Researcher: The target is a putative XRE family transcriptional regulator from Myxococcota, possibly just one domain of it: MPSYPLVVGAIMTAIPETIDARASTATAVARMSELDIRHLPVMAGDELVGILSQRDLERARAFLDSAPGVVGPNVGDLCTRTLLTVELDAPLDAVATQMADHKLGSALVLDEGELVGIVTNVDMYRCLADLVVQLQASQS

The starting design is an 84-residue minibinder: MSEEEKRIFEVAKEAFEEFIEQVKLVDENVSTARARRASYREKFQKGFAYIEKKFKDPEEAERAKRLFKFAFRNFLLYRKARRK

The two are predicted to dock like this:
């Protein structure tokens, strides 16, 4: 039998880097580049309020570069506020189904009401690839 | 396991063992889940810095950091199971 994780916590990226909602887009771009990541959970103080993608920043940055003197959006203005949040021990198949049904690229993982992880489409694809390899090895 | 793989594992284990000791201190001294999580994040970042200092090759550092994150998420799952 393949040994693989059955809950979202087992495949998540633990304790993702976050960014404050009042941060500038320039700060967010620098943060993503330095950390080599494409998604940042957005916090207002200690409250999770959204998620920001690299693509969102690229579009906003190009617009701001072309409009001098305009006060641009901060991270909180730009982030996606429609979130899927799930418990650390949520079944992996249920989380994958929710992401697919609602066309969401990520889910934020909570424990005791606090953000502890993030899982993305890429994480799900990696898990699927690993499972396929395991199943093929067990059939040999 | 290669000597490189053994070293990567050993450094990640060292970072995780130190992290666990720090978490025990936080759990004993901090009463709210929110304050505990903020402290966990700080201690986790120190583990990353420790790992980065141990390797000249960024790829080796990244492998060790992945092991450290893996250990941490298993720790969270273990704790959640025991709260039931």
């Amino acid at each position: 039998m393949p040994s693989y994780p059955l809950v979202v916590g087992a495949i998540m990226t633990a304790i993702p880097e976050t960014i404050d909602a009042r941060a500038s887009t320039a700060t967010a771009v620098a943060r993503m580049s330095e950390l080599d990541i494409r998604h940042l959970p957005v916090m207002a103080g200690d409250e999770l309020v959204g998620i920001l993608s690299q693509r969102d920043l690229e579009r906003a940055r190009a617009f701001l570069d072309s409009a001098p003197g305009v006060v641009g959006p901060n991270v909180g203005d730009l982030c996606t506020r429609t979130l899927l949040t799930v418990e650390l021990d949520a079944p992996l198949d249920a989380v994958a189904t929710q992401m697919a049904d609602h066309k969401l690229g990520s889910a934020l993982v909570l424990d005791e009401g606090e953000l502890v992880g993030i899982v993305t489409n890429v994480d799900m694809y990696r898990c699927l690839a690993d499972l396929v390899v395991q199943l093929q090895a067990s059939q040999s | 396991m290669s000597e490189e793989e053994k070293r990567i594992f050993e450094v990640a284990k060292e970072a995780f063992e130190e992290f666990i000791e720090q978490v025990k201190l936080v759990d004993e001294n901090v009463s709210t889940a929110r304050a505990r999580r903020a402290s966990y994040r700080e201690k986790f970042q120190k583990g990353f810095a420790y790992i980065e200092k141990k390797f000249k090759d960024p790829e080796e550092a990244e492998r060790a950091k992945r092991l450290f994150k893996f250990a941490f998420r298993n720790f969270l799952l273990y704790r959640k199971a025991r709260r039931k």

Where do they meet?

Modeller: The binder's second and third helices lie against a site rich in loops. The target offers a largely nonpolar stretch, including Val7, Gly9, Ala10, Met12, Ala14 and Ile15, with Leu88 nearby. It also presents the acidic Glu17, Asp46, Glu87, Asp89, Asp111, Glu112 and Glu114. Every structure and every change in binding here is computed, not measured.

Researcher: Is L77Q likely to strengthen binding?

Modeller: No, it probably weakens it. The binder's Leu77, on the third helix, rests against the target's Val7, Gly9, Ala10 and Leu88. With glutamine, the binder can no longer be placed reliably, perhaps because a polar amide is poorly satisfied on that nonpolar patch. The starting design remains the current lead.

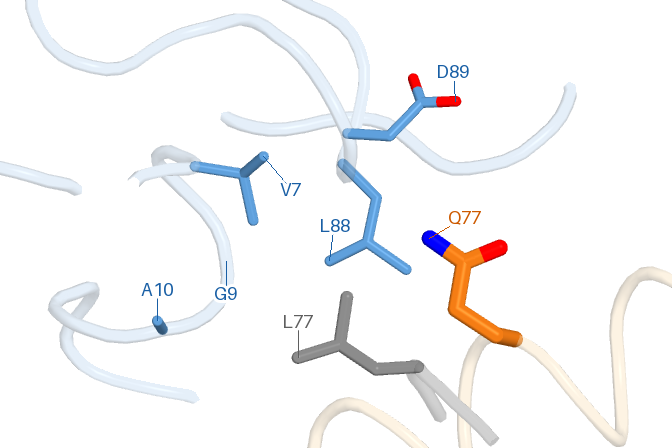
L77Q beside the target's Val7, Gly9, Ala10 and Leu88, with the old side chain gray, the new one orange and target residues blue. These views use one predicted model apiece and draw its polar contacts as dashes; some don't hold up in repeat predictions, and the text doesn't count them.

Researcher: Would Y40R be expected to raise or lower binding?

Modeller: Raise it, most likely. Tyr40, on the binder's second helix, has no consistent partner, whereas arginine forms a salt bridge with the target's Glu114, a plausible source of the gain. The binder also shifts: its Phe48 and Phe68 reach the target's Ile15, and its Lys69 reaches Ala14. Its Arg34, Arg36 and Arg41 give up contacts with the target's Glu114, Glu112 and Ile15, respectively. This design becomes the current lead.

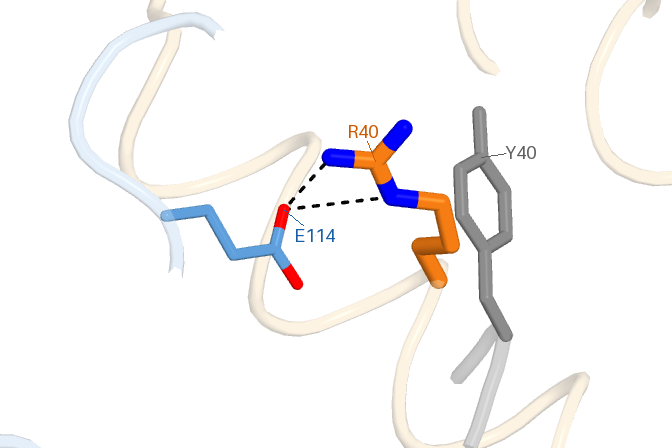
Y40R and the target's Glu114.

Researcher: Is R34E/R37K/R73E/K84L a tighter or a looser binder than the current lead?

Modeller: Much looser, by prediction, with no dependable binding arrangement. The binder's Arg34 and Lys84 only graze the target, but its Arg37 lies against the target's Glu114, and its Arg73 hydrogen-bonds to the backbone of the target's Ala10 and Met12. Glutamate cannot donate such bonds, and the design sheds positive charge opposite an acidic site. Either could matter, but no single edit can be blamed.

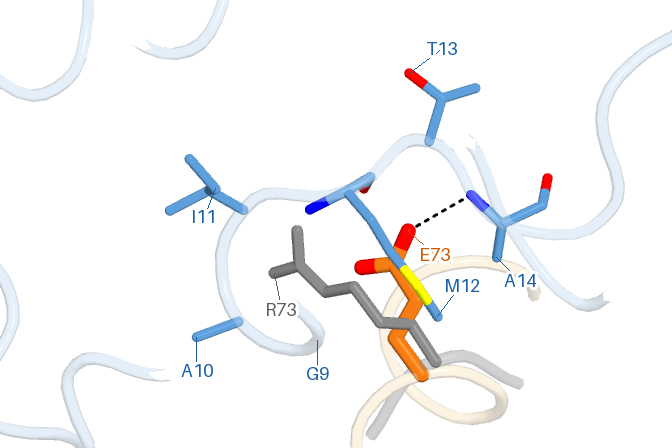
R73E beside the target's stretch from Gly9 to Ala14.

Researcher: Would a K46E design lose grip on the target?

Modeller: No, its predicted grip stays about the same. Position 46 on the binder's second helix makes no lasting target contact as lysine or glutamate, which probably explains why reversing its charge matters little. The current lead keeps lysine.

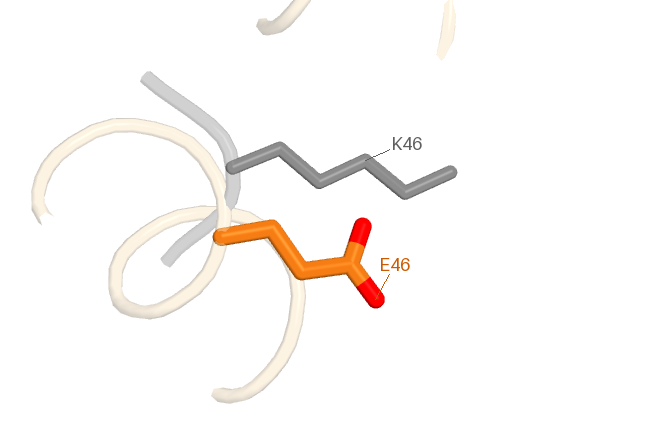
K46E, with no target residue near enough to be drawn.

Researcher: Does R73Y gain or lose affinity?

Modeller: It loses predicted affinity, and the binder's placement becomes uncertain. Arg73, on the binder's third helix, lies along the target's Gly9, Ala10 and Met12 while bonding to the backbone. Arginine has a flexible stem and several hydrogen-bond donors at its tip, a combination that a rigid ring with one hydroxyl probably cannot replace.

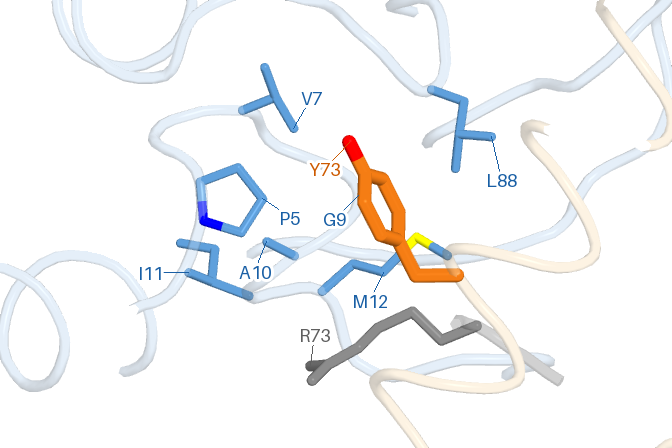
R73Y with the target's Gly9, Ala10, Met12 and their neighbours.

Researcher: Is R40E/R41M/F44E/F68W likely to strengthen binding?

Modeller: No, it probably weakens it greatly, and no clear complex emerges. In the current lead, Arg40 and Arg41 form salt bridges with the target's Glu114 and Asp46, while the binder's Phe44 and Phe68 touch the target's Ile15. The edits remove both positive charges, put an acid where the binder faces Glu114, and bring another acid and a larger ring toward Ile15. Their separate costs are unknown.

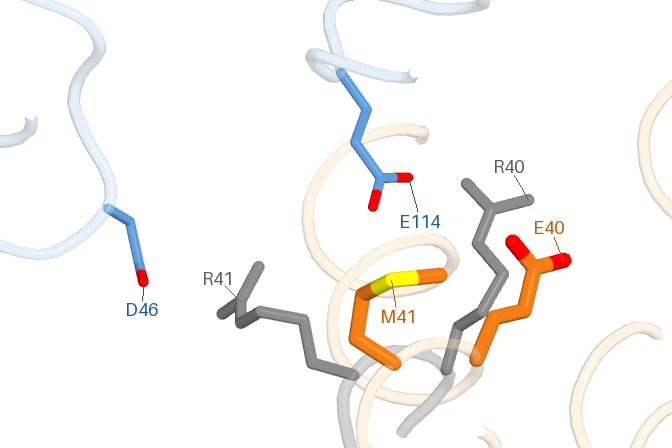
R41M and R40E near the target's Asp46 and Glu114, with the variant laid onto the earlier design's pose.

Researcher: Would R37G/R40G/K69D/L77A raise or lower binding?

Modeller: Lower it sharply, most likely, leaving the docking unresolved. The binder loses both arginines that meet the target's Glu114, and glycines may loosen its second helix. Its Lys69, which pairs with the target's Glu17 and bonds to the Ile15 backbone, becomes an acid. Alanine also offers less bulk than the binder's Leu77 against the target's Gly9, Ala10 and Leu88. Any of these could contribute.

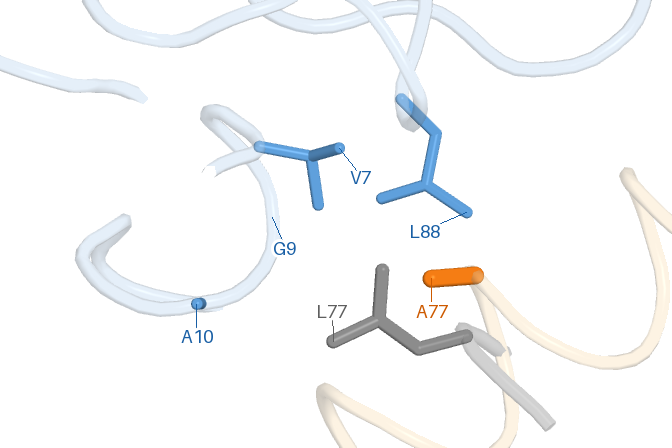
L77A with the target's Val7, Gly9, Ala10 and Leu88.

Researcher: Is R37L alone tighter or looser than the current lead?

Modeller: Looser, in the prediction, and the binder has no trustworthy position. Its Arg37 lies against the target's Glu114. No salt bridge appears there, but a long, positive side chain plausibly suits that acidic neighbourhood better than a shorter, greasy one.

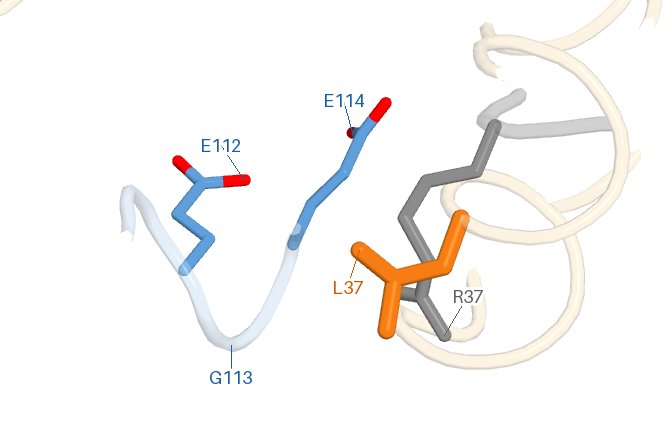
R37L beside the target's Glu112, Gly113 and Glu114.

Researcher: Would L77V lose grip?

Modeller: Yes, its grip is expected to loosen. The binder's Leu77 reaches the target's Gly9, Ala10 and Leu88, but valine reaches only Gly9. The binder's Phe48 and Phe68 also come away from the target's Ile15. Together with the glutamine result, this suggests the position needs both nonpolar character and leucine's reach.

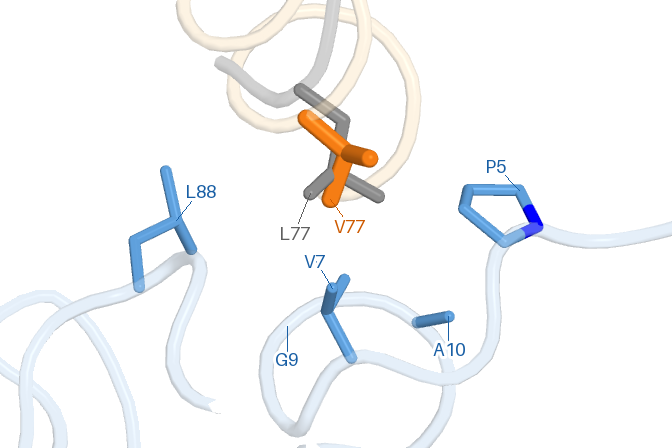
L77V with the target's Gly9, Ala10, Leu88 and nearby residues.

Researcher: Does R41E/F72R/R73L/R83M gain or lose affinity?

Modeller: It loses a great deal of predicted affinity, with no convincing fit. The edits remove the charges that pair the binder's Arg41 with the target's Asp46 and the binder's Arg83 with the target's Glu112. Leucine cannot make the backbone bonds of the binder's Arg73, and a charged group replaces its Phe72 beside the target's Ile15. All look unfavourable, though their effects cannot be separated.

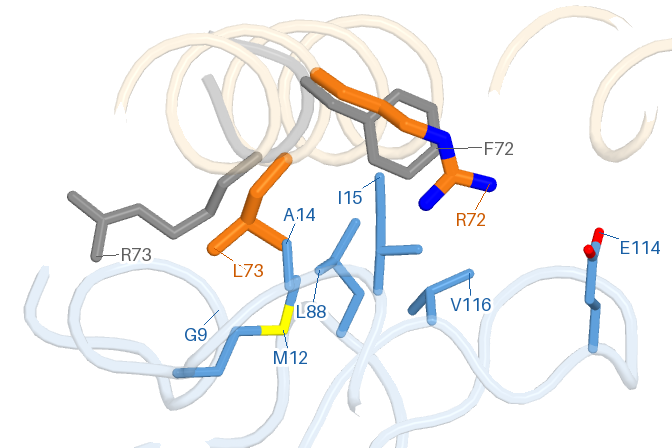
R73L and F72R near the target's Gly9, Met12, Ala14 and Ile15, with the variant laid onto the earlier design's pose.

Researcher: Is L76K/L77M/R79L/R83N likely to strengthen binding?

Modeller: No, it probably weakens it severely, and where the binder sits is unclear. Its Leu76, which touches the target's Val116, becomes charged, and its Leu77 becomes a more flexible methionine. Its Arg79 and Arg83 give way to neutral residues that cannot form salt bridges with the target's Asp111 and Glu112. Nonpolar fit and charge pairing may both suffer at this end of the binder.

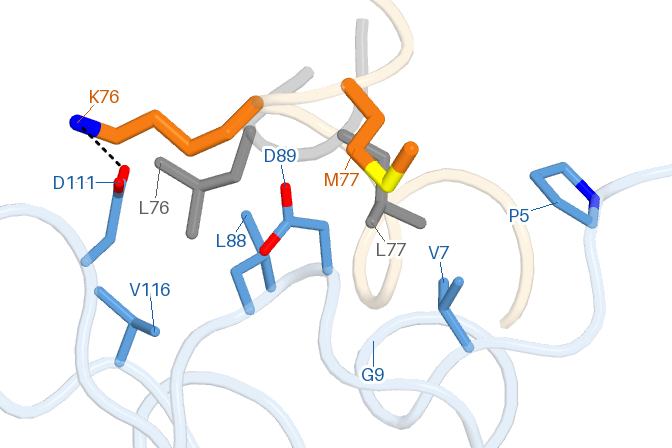
L77M and L76K with the target's Val7, Gly9, Leu88, Asp111 and Val116.

Researcher: Would F72Y raise or lower binding?

Modeller: Raise it, most likely. At this position on the binder's third helix, either ring rests on the target's Ile15. Tyrosine adds a hydroxyl, but no new hydrogen bond appears, so the contacts do not explain the gain. The current lead now carries Y40R/F72Y.

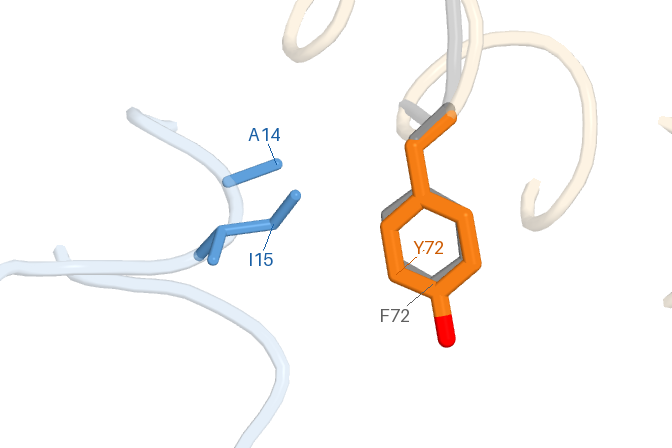
F72Y beside the target's Ala14 and Ile15.

Researcher: Is F48S a tighter or a looser binder?

Modeller: Far looser, as modelled. Phe48, on the binder's second helix, touches the target's Ile15, and serine does not. The binder's Phe68 and Lys69 also lose their nonpolar contacts with Ile15, and a new salt bridge from its Arg83 to the target's Asp111 does not compensate. A small polar residue may undermine the packing that holds this part of the binder in shape.

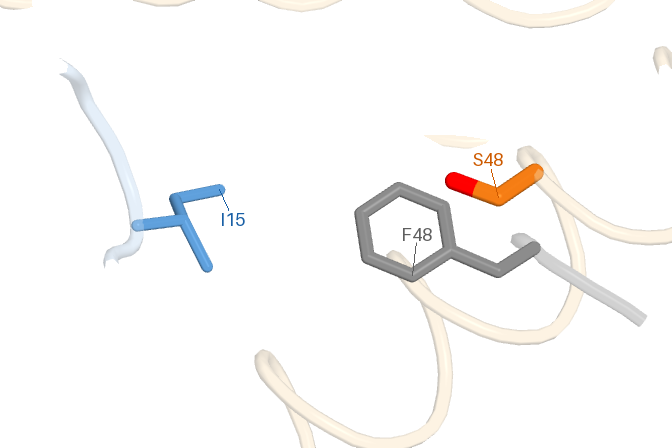
F48S and the target's Ile15.

Researcher: Would N74L lose grip?

Modeller: Yes, the prediction is a looser grip. Asn74, on the binder's third helix, has no regular target partner, while leucine reaches the target's Tyr4. The contacts leave the loss unexplained, but an added nonpolar contact is evidently no guarantee of improvement.

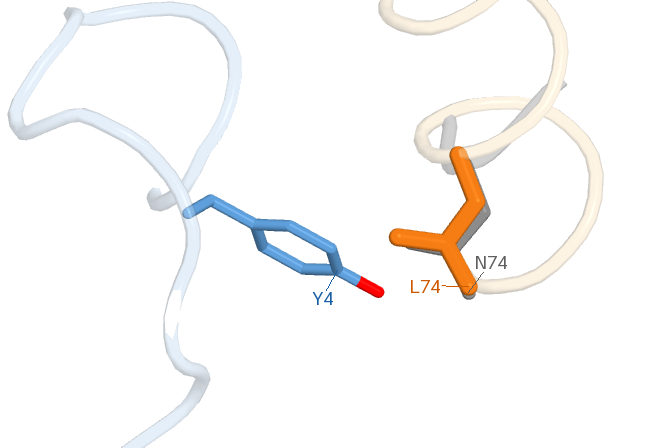
N74L and the target's Tyr4.

Researcher: Does R34E/R41K/F44H/F48L gain or lose affinity?

Modeller: It gains a great deal of predicted affinity and becomes the current lead. The binder settles into a new position. Its Arg34 only brushed the target, but Glu34 rests on the target's Gly45 and makes a backbone hydrogen bond with Asp46, despite their like charges. The binder's Arg41 lay against Asp46, whereas Lys41 touches the target's Ile15 and pairs with Glu17, though it lies near the target's positive Arg31. The binder's His44 keeps phenylalanine's contact with Ile15, while its Leu48 has no stable target contact.

Elsewhere, the binder's Ala33 meets the target's Asp46, its Arg36 pairs with the target's Glu114, and its Arg37 leaves Glu114 to bond with the backbone of the target's Gly45. Its Phe68 and Lys69 stop resting on Ile15. The gain belongs to the whole set, perhaps through this reseating. It also suggests that the trouble with F48S went beyond losing Ile15, since leucine loses that contact too but retains nonpolar bulk.

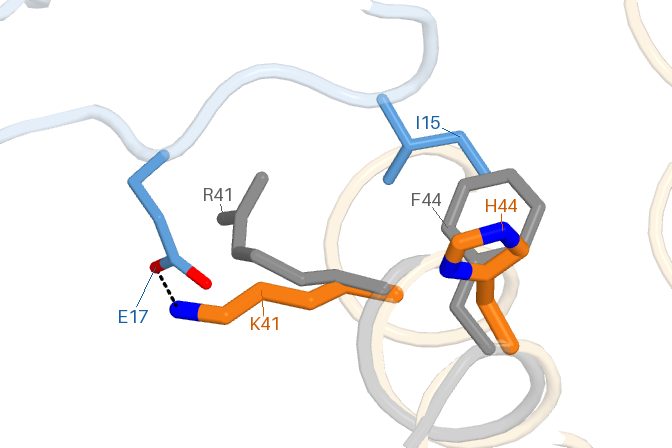
R41K and F44H with the target's Ile15 and Glu17, with the old binder laid onto the new pose.

Researcher: Is H44L likely to strengthen binding?

Modeller: No, it probably weakens it. Both side chains touch the target's Ile15, but the binder shifts again. Its Arg37 and Lys41 form salt bridges with the target's Glu114 and Asp46, and its Lys69 bonds to the Ile15 backbone. Meanwhile, its Ala33 and Glu34 lose their hold on the target's Gly45–Asp46 loop. Histidine may therefore help maintain the preferred seating. The current lead keeps it.

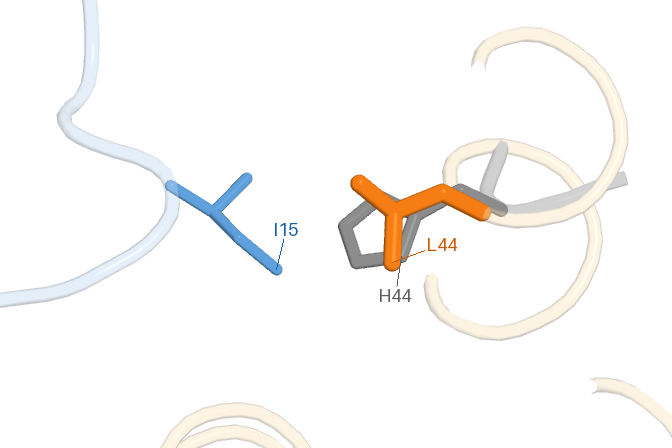
H44L and the target's Ile15, with the old binder laid onto the new pose.

Researcher: Would Q45M/L77A/R79K/R83Q raise or lower binding?

Modeller: Lower it, most likely. The binder's Gln45 only skims the target's Glu17, and methionine finds no partner. Its Lys79 preserves arginine's salt bridge with the target's Asp111. However, Ala77 keeps the target's Gly9 and Ala10 while losing Val7 and Leu88, and the binder's Gln83 loses the salt bridges to the target's Asp111 and Glu112. The binder's Lys80 also leaves the target's Glu87, Leu88 and Asp89. New contacts from its Arg73 and Leu76 along the target's Ala10 to Met12 apparently fall short of offsetting these losses.

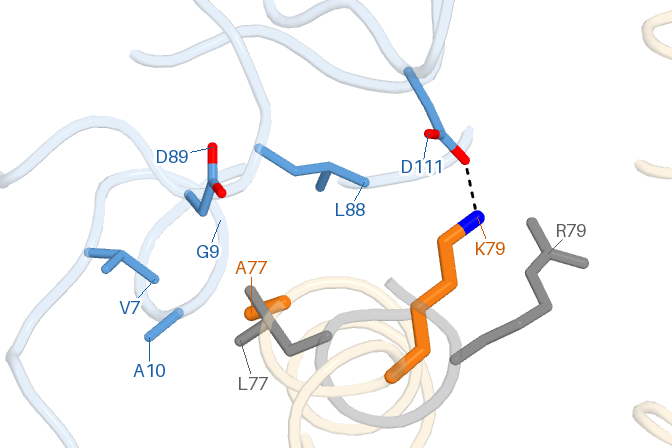
L77A and R79K with the target's Val7, Gly9, Ala10, Leu88 and Asp111.

Researcher: Which design is best overall?

Modeller: The one carrying R34E/Y40R/R41K/F44H/F48L/F72Y, which has a confidently modelled interface and is predicted to bind far better than the start: MSEEEKRIFEVAKEAFEEFIEQVKLVDENVSTAEARRASRKEKHQKGLAYIEKKFKDPEEAERAKRLFKFAYRNFLLYRKARRK

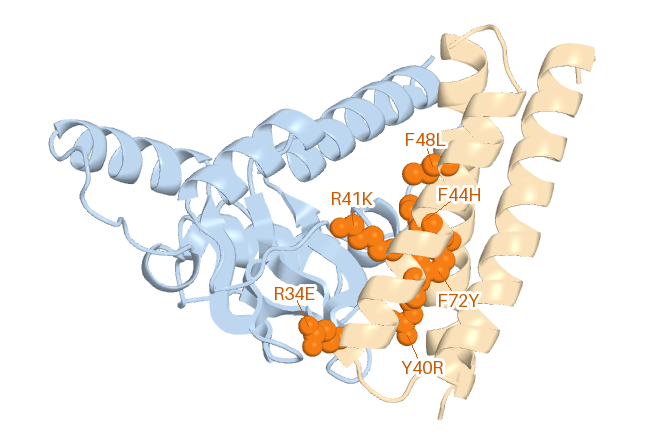
The final complex, with the target pale blue, the binder pale orange and side chains that differ from the start as orange spheres.

Researcher: What does this target want from a binder?

Modeller: The predictions favour nonpolar contacts flanked by positive side chains. On the binder's third helix, they favour leucine at 77 for the target's Val7, Gly9, Ala10 and Leu88, and arginine at 73 for the backbone around the target's Ala10. Rings suit the target's Ile15, with tyrosine preferred to phenylalanine at binder position 72 and histidine to leucine at 44.

The target's Glu114 pairs with the binder's Arg36 and Arg40, and its Glu17 with the binder's Lys41. The binder's Arg79, Lys80 and Arg83 serve the target's Glu87, Asp111 and Glu112, while its Glu34 and Arg37 hold the target's Gly45–Asp46 loop. Among these, only Arg37 and Arg40 are supported by single edits.

The predictions discourage shorter or polar side chains at binder position 77, replacing Arg73, leucine at 37 or 74, and serine at 48. They also disfavour stripping positive charge broadly from the interface, although an acid at 34 can belong to the best design when the surrounding edits suit it.